User: The target is a ubiquitin-like domain-containing protein from Paenibacillaceae: MIFLYVYEQGNPPALCLPVNPEDKWAEFKQVIGGLYKLNADEAKMTYFDEPFTPQDDRTLAELGIKHKGLLKIVG

The starting binder is an antibody Fv: VH: QVQLVQSGAEVKKPGSSVKVSCKASGYTKTSKSSNWVRQAPGQGLEWMGRINPSSGDTDYNGKFKGRVTITADKSTSTAYMELSSLRSEDTAVYYCARNYRLLYLIGYWGQGTLVTVSS VL: DIVMTQTPLSLPVTPGEPASISCRSSKSHEDDIGYNNLYWYLQKPGQSPQLLIYQGYLLASGVPDRFSGSGSGTDFTLKISRVEAEDVGVYYCAQITPDHSTFGGGTKVEIK

Predicted starting complex, target first:
């Protein structure tokens, strides 16, 4: 397991999520959608302040997400 | 909802081993961690280890000095914890626990299995 | 190693009164953004533990809103706004890391 920090702009505090890097984005984005009550397919995100455009069939690890990564919801 | 059912109580002699099972009932297609936590009589909770059934990766509490082995059988939705070289101090209720939803944390708990080690 | 220290060890309460339980971690969030890496559990008499609060303040399913969690860094608090008889038991805080998990020593809440 790794930590993924998730921050929604304008909605502190950040969450420290314990996640499986082998989970696919299709499943994991639903966790984000449930926690922040948003449409995960429409959300705009950055990873360490760089644009993040994930694919559903990729794992978190394949998307480059690492331990203590910062995923920010910006819109 | 997921229900976790553990094997029955056991009485063991010092120096022997015990293997406790934990079966998840209900449908699940996602990989779930399996945590093991024990509680000696009148004492608090002590984390023993976890397994990621998709990768087989394990993490153990070093206090057990390699006496604990955690395994999983995905075909039966069952996890196992084996504790070897039992001592009287190992008398405890042993709990299994799994993810809370899709988060890899200690979430849903089994009913507990009393293991008594007596000479 | 992380050490989780809970205070008080025992908390006698009167129903309808508020209650507060503190948890301190020996490891700070100096390892970056560990702000909400705290969990609360309740073990009612004769029962298995149950998750109450995850990520420092998020209520688990079915947990009444008289429970709340707060805190930052190494210092965290569980509050019960109005204690009910069904709230008795032992409360544990915990931290979860990739390679280990640690429980606090517990706080026994009982009706006086």
């Amino acid at each position: 397991m790794i930590f993924l920090y998730v921050y929604e702009q304008g909605n502190p505090p950040a969450l420290c999520l314990p996640v499986n890097p082998e989970d696919k984005w299709a499943e994991f984005k639903q966790v984000i959608g449930g926690l922040y009550k948003l449409n995960a397919d429409e959300a705009k995100m950055t990873y360490f302040d760089e644009p993040f455009t994930p694919q559903d069939d990729r794992t978190l690890a394949e998307l480059g997400i690492k331990h203590k990564g910062l995923l920010k919801i910006v819109g | 909802q997921v229900q976790l059912v553990q094997s029955g109580a056991e009485v063991k002699k010092p120096g022997s081993s015990v293997k406790v099972s934990c079966k998840a009932s209900g449908y699940t297609k996602t990989s779930k961690s399996s945590n093991w936590v024990r509680q000696a009589p009148g004492q608090g909770l002590e984390w023993m280890g976890r397994i990621n059934p998709s990768s087989g990766d394990t993490d153990y509490n070093g206090k057990f000095k390699g006496r604990v082995t955690i395994t999983a059988d995905k075909s039966t939705s069952t996890a196992y914890m084996e504790l070897s070289s039992l001592r009287s101090e190992d008398t405890a209720v042993y709990y299994c626990a799994r993810n809370y939803r899709l988060l890899y944390l200690i979430g849903y708990w089994g009913q507990g299995t009393l293991v008594t080690v007596s000479s | 190693d992380i050490v989780m220290t809970q205070t008080p060890l025992s908390l006698p309460v009167t129903p309808g009164e508020p209650a507060s339980i503190s948890c301190r971690s020996s490891k700070s969030h100096e390892d970056d953004i560990g702000y909400n890496n705290l969990y609360w559990y309740l073990q009612k008499p004769g029962q298995s533990p149950q998750l109450l609060i995850y990520q420092g303040y998020l209520l688990a399913s079915g947990v009444p809103d008289r429970f709340s969690g707060s805190g930052s860094g190494t210092d965290f608090t569980l509050k019960i706004s109005r204690v009910e008889a069904e709230d008795v038991g032992v409360y544990y805080c915990a931290q979860i890391t990739p390679d280990h998990s640690t429980f606090g020593g517990g706080t026994k809440v009982e009706i006086k």

Where does it sit?

Model: It covers the target's L15 to V19 strand, nearby M1, F3 and Y5, and a helix bearing E27, V31 and L35. Heavy-chain CDR-H3 spans strand and helix, while the light-chain loops lie along the strand and around target F3. Numbering is sequential along each chain. All structures here are computed, and every effect on binding reflects a prediction model's assessment of the interface, not a measurement.

User: What does light-chain N36M+N37W do?

Model: Predicted affinity decreases. In CDR-L1, N36 only grazes target A14, and N37 grazes target F3. With the substitutions, the model cannot place the binder reliably. The added bulk may not fit, but there are no trustworthy new contacts to show why.

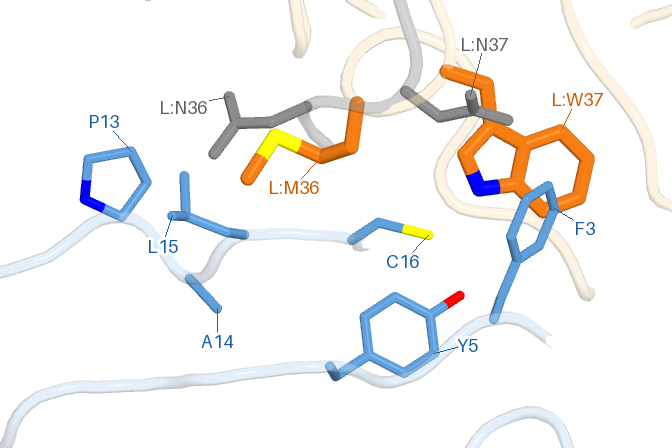
Light-chain N36M+N37W near target F3, Y5 and P13 to C16, with old side chains gray, new ones orange and target residues blue. In every panel, a dashed line is a polar contact in that particular model; the description keeps to bonds found in a majority of the models.

User: And light-chain G34D?

Model: This is predicted to be helpful, and it becomes the working design. The CDR-L1 glycine has no stable contact, whereas D34 forms a backbone-to-backbone hydrogen bond with target A14. Heavy-chain S31 also gains a hydrogen bond to target N20. Since aspartate is less flexible than glycine, it may steady the loop for backbone pairing.

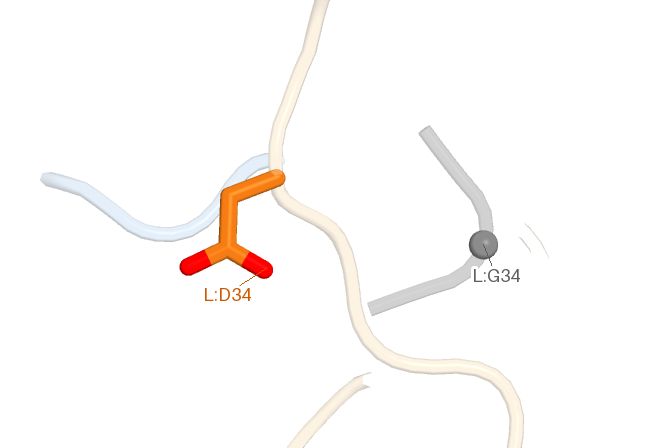
Light-chain G34D, with the old binder laid onto the new pose.

User: What about heavy-chain T30Y+Y104I?

Model: The design is less likely to bind, by the model. Y104 in CDR-H3 rests against target M1, P18, V19 and N20 and pairs with the P18 backbone; isoleucine keeps none of this. In CDR-H1, Y30 turns a marginal contact with target E27 into packing and a hydrogen bond, though neighboring S31 loses its bond to target N20. Losing the broad aromatic surface at heavy-chain 104 probably outweighs the gains.

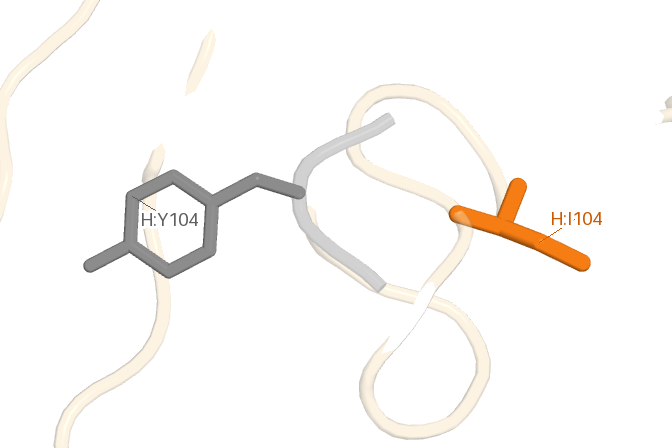
Heavy-chain Y104I, with the old binder superimposed on the new pose.

User: How does light-chain I33L+N36Q fare?

Model: Predicted affinity increases, and both substitutions are kept. L33 lies against target Y5 and A14, where I33 in the preceding design meets L70. N36 bonds through its backbone to target A14 and C16; the longer Q36 still bonds to their backbones and also packs against L15 and C16.

The rest of CDR-L1 adjusts: D32 gains a salt bridge to target K68, and D34 meets target F3 and hydrogen-bonds to Y5, while light-chain Y35 and N37 give up some packing. The loop seems better seated, though neither substitution can be credited alone.

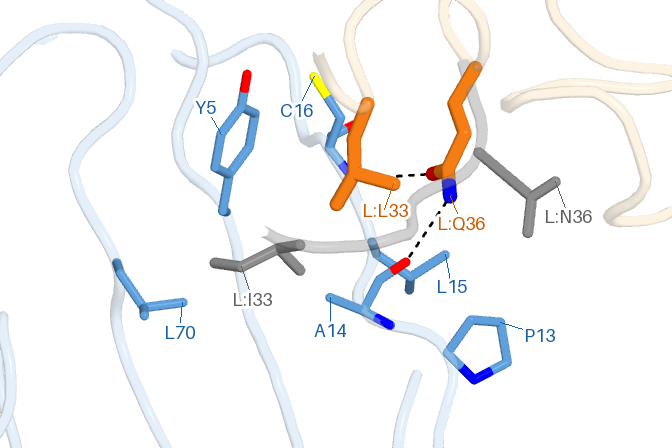
Light-chain I33L+N36Q with target Y5, P13 to C16 and L70.

User: What happens with heavy-chain L103A + light-chain Y57E?

Model: The pair is predicted to be severely damaging. Heavy-chain L103 bridges target L17 and V31, between strand and helix, while alanine only brushes P18 and D23. In CDR-L2, glutamate loses the tyrosine's contact with target L15. Heavy-chain K32 gains salt bridges to target D23 and E27, but CDR-H2 contacts with N20 and E22 disappear. Lost hydrophobic packing is a likely cause.

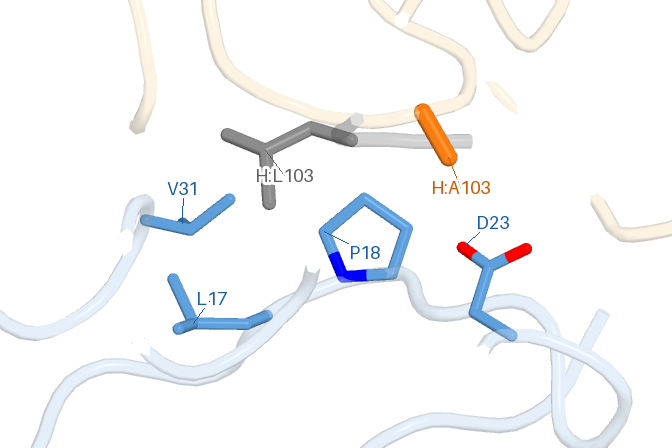
Heavy-chain L103A with target L17, P18, D23 and V31.

User: And light-chain N37D+Y39L?

Model: Predicted affinity decreases sharply. N37 packs against target F3 and Y39 skims target P18, and neither replacement holds a contact. Elsewhere in CDR-L1, D32, L33 and D34 lose their interactions with target K68, A14 and Y5, respectively. One or both original residues may help support the loop's shape.

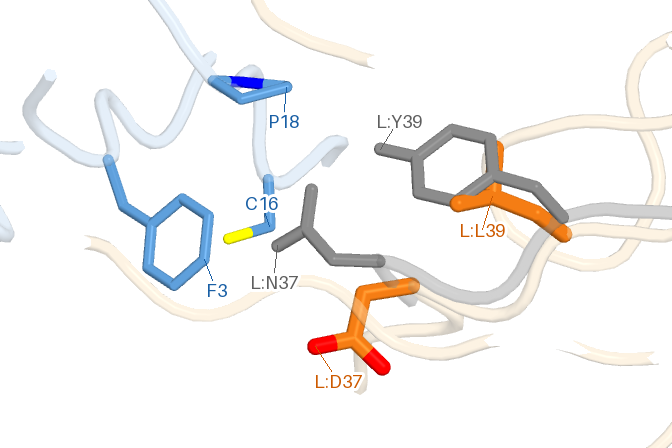
Light-chain N37D+Y39L with target F3, C16 and P18.

User: What does light-chain L58Y do?

Model: It is predicted to be harmful. This CDR-L2 leucine touches target L15; tyrosine keeps that contact and reaches L35, while light-chain Y57 loses its own contact with L15. Adjacent rings may crowd each other, although the contacts do not settle the cause. Touching more of the target is not necessarily an improvement.

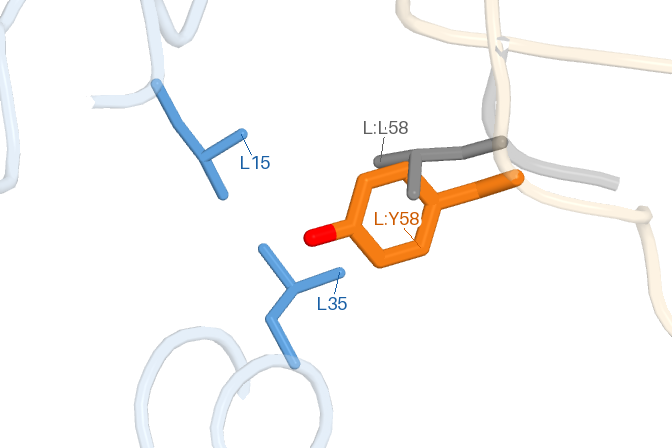
Light-chain L58Y with target L15 and L35.

User: How about light-chain I96L+P98E?

Model: This design is more likely to bind, by the model, and becomes the working design. In CDR-L3, L96 keeps the isoleucine's contact with target M1 and adds P18. E98 packs against target F3 as proline does, and adds packing and a hydrogen bond with H67. Light-chain Y54 also regains target L35. Glutamate plausibly suits this spot because its carbon stem can lie against a ring while its tip accepts a hydrogen bond, but either substitution could drive the gain.

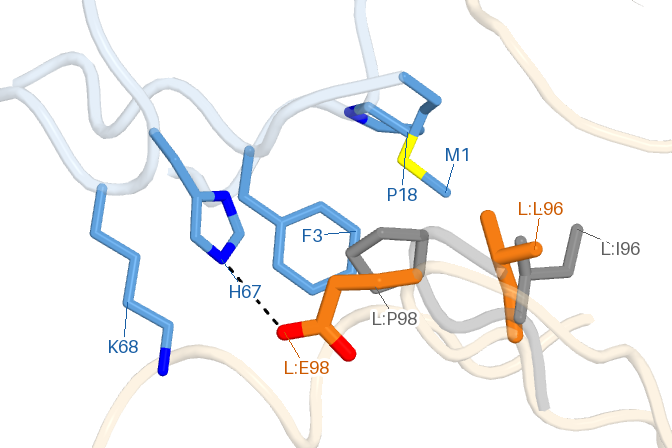
Light-chain I96L+P98E with target M1, F3, P18, H67 and K68.

User: What about heavy-chain L102M + light-chain D34F?

Model: Predicted affinity decreases. In CDR-H3, methionine retains the leucine's contacts with target E27 and V31 and adds D23. Light-chain D34 by now packs against target F3, hydrogen-bonds to Y5 and forms a salt bridge with K68. Phenylalanine, with no charge or polar tip, loses all of these, which is the likelier source of harm.

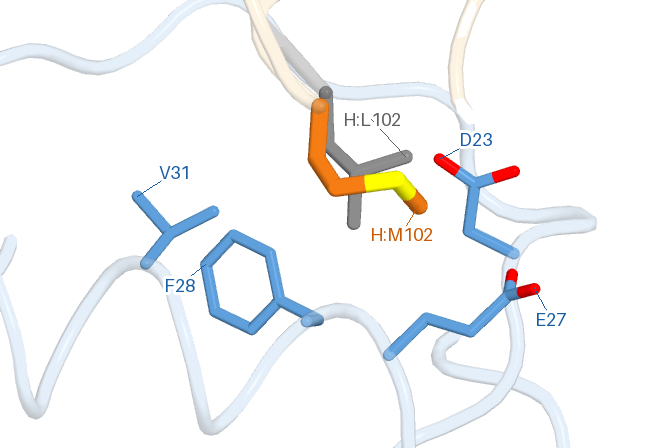
Heavy-chain L102M with target D23, E27, F28 and V31.

User: And heavy-chain Y104N + light-chain Q55L?

Model: The model makes this design far less likely to bind. Heavy-chain N104 keeps target M1, P18 and the backbone pairing, trading V19 for packing and a hydrogen bond at N20. In CDR-L2, Q55 hydrogen-bonds to the target C16 backbone, which a leucine side chain cannot do; L55 merely skims the strand. Light-chain Q36 loses its bond to C16 too. Leaving that backbone without polar partners may be costly, though removing the tyrosine ring could contribute.

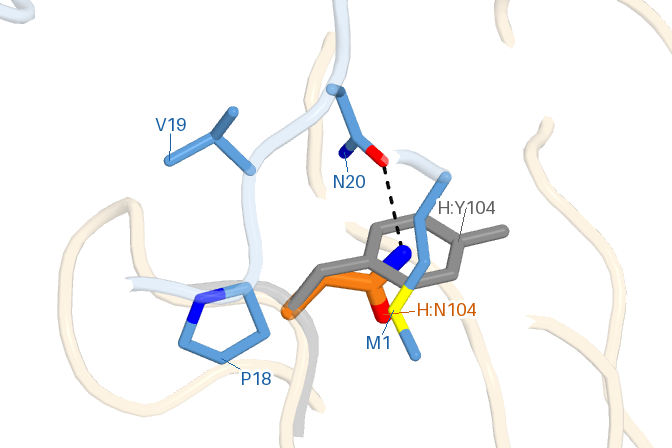
Heavy-chain Y104N with target M1, P18, V19 and N20.

User: How does heavy-chain S54I+L103W fare?

Model: It is predicted to be highly damaging. In the working design, S54 in CDR-H2 touches target E22, and L103 sits against target L17. The variant has no dependable placement to compare. Tryptophan may be too large for the space beside the strand, or isoleucine may suit the acidic loop poorly.

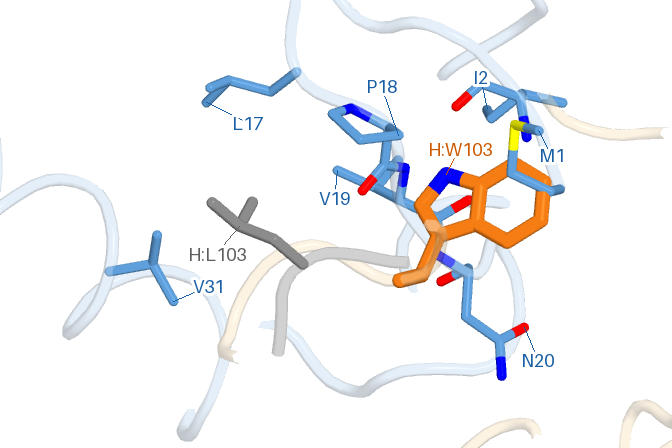
Heavy-chain L103W laid onto the earlier design's pose, with target M1, I2, L17 to N20 and V31.

User: What does heavy-chain R101N + light-chain G56V do?

Model: The pair is predicted to be advantageous and is carried forward. Neither position, in CDR-H3 and CDR-L2 respectively, holds a target contact before or after. Their neighbors change: heavy-chain L102 gains target F28, and light-chain Y57 leaves target L15. The benefit may come indirectly through loop shape.

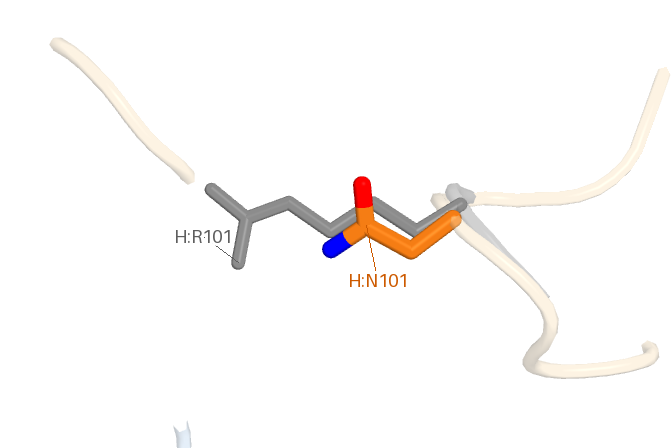
Close-up of heavy-chain R101N.

User: And heavy-chain K29P?

Model: It is predicted to be harmless, with no clear gain, so the working design keeps K29. Neither lysine nor proline engages the target from this CDR-H1 position.

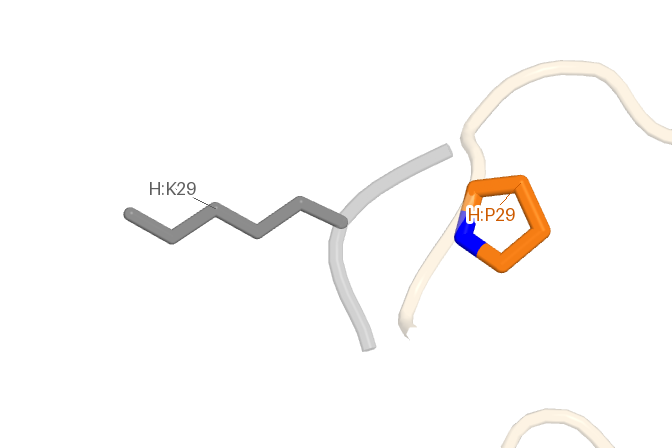
Heavy-chain K29P, with the old binder overlaid on the new pose.

User: What about light-chain D32E+D34N?

Model: Predicted affinity decreases. E32 preserves the salt bridge to target K68. N34 still touches target F3 but loses the aspartate's hydrogen bond to Y5 and salt bridge to K68. Heavy-chain L102 and L103 also lose target F28 and V31, respectively. Because asparagine is nearly aspartate's shape, this suggests that charge matters at light-chain 34, consistent with the D34F design, though neither isolates it.

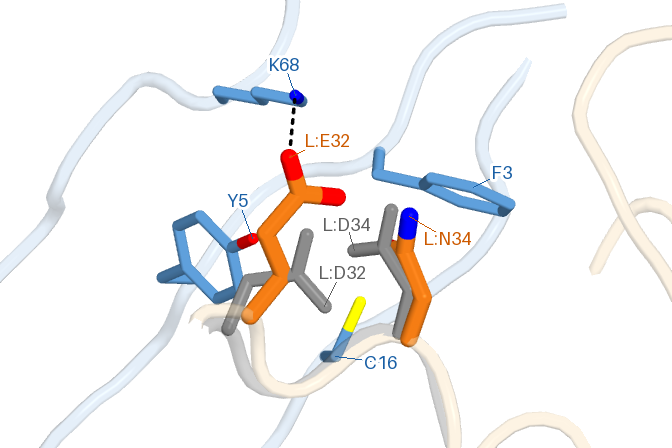
Light-chain D32E+D34N with target F3, Y5, C16 and K68.

User: How about heavy-chain T30L+L105F?

Model: These substitutions are predicted to be tolerated, but bring no advantage and are not kept. T30 has only a glancing contact with target E27, and leucine has none. In CDR-H3, L105 packs against target P18, while phenylalanine just brushes it. That packing appears to be dispensable.

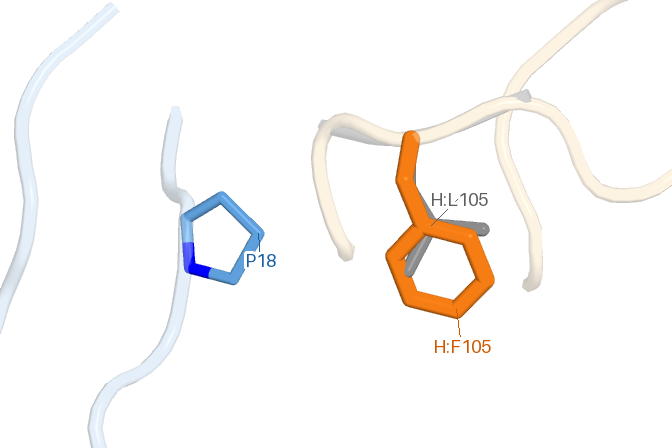
Heavy-chain L105F with target P18.

User: And heavy-chain D57N?

Model: Predicted affinity is essentially unchanged, and the working design stays. Neither residue makes a lasting target contact from this CDR-H2 position, so its charge seems to matter little.

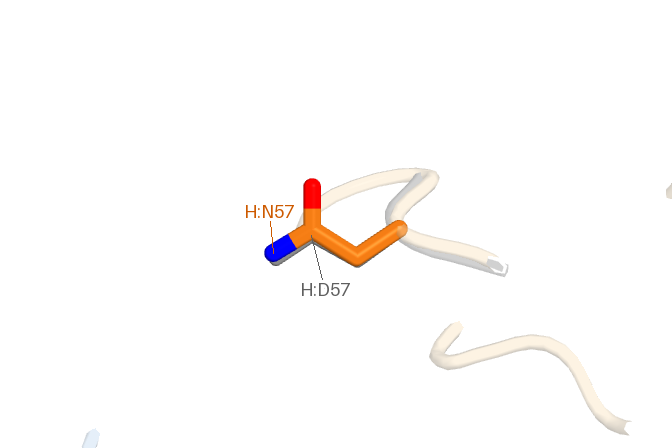
Close-up of heavy-chain D57N.

User: Which design is best overall?

Model: It combines heavy-chain R101N with light-chain I33L+G34D+N36Q+G56V+I96L+P98E. Its predicted affinity is far above the starting design's, and its interface is modelled with confidence.

Its sequence is: VH: QVQLVQSGAEVKKPGSSVKVSCKASGYTKTSKSSNWVRQAPGQGLEWMGRINPSSGDTDYNGKFKGRVTITADKSTSTAYMELSSLRSEDTAVYYCARNYNLLYLIGYWGQGTLVTVSS VL: DIVMTQTPLSLPVTPGEPASISCRSSKSHEDDLDYQNLYWYLQKPGQSPQLLIYQVYLLASGVPDRFSGSGSGTDFTLKISRVEAEDVGVYYCAQLTEDHSTFGGGTKVEIK

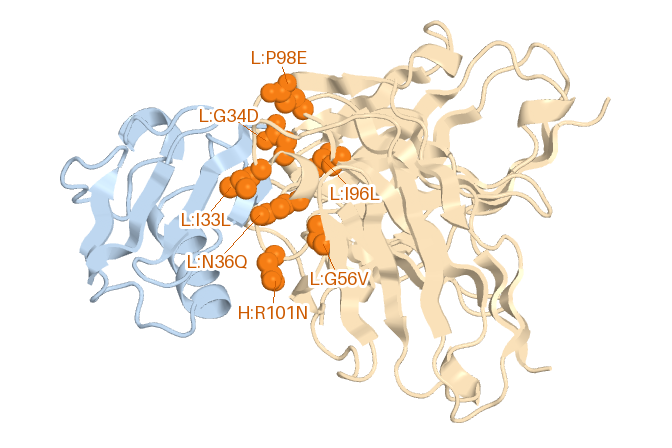
The whole final complex, with the target pale blue, the binder pale orange and side chains that differ from the start as orange spheres.

User: What does this target want from a binder?

Model: The predictions favor hydrophobic packing from CDR-H3: medium-sized heavy-chain L102 against target E27, F28 and V31, L103 between target L17 and V31, and aromatic Y104 over target M1 and P18 to N20. Along the strand, they favor polar amides at light-chain Q36 and Q55 to hydrogen-bond with the target backbone around C16.

Acidic side chains are favored near target Y5, H67 and K68, supplied by light-chain D32, D34 and E98. Alongside them, light-chain L33 covers target Y5 and A14, and light-chain L96 covers target M1 and P18.

The predictions argue against shrinking or greatly enlarging heavy-chain L103, replacing heavy-chain Y104, removing the charge at light-chain 34, making light-chain 36 or 55 hydrophobic, disturbing light-chain N37 and Y39, or putting tyrosine at light-chain 58. Except for the last, these cautions rest on paired substitutions, so each position's share remains an inference.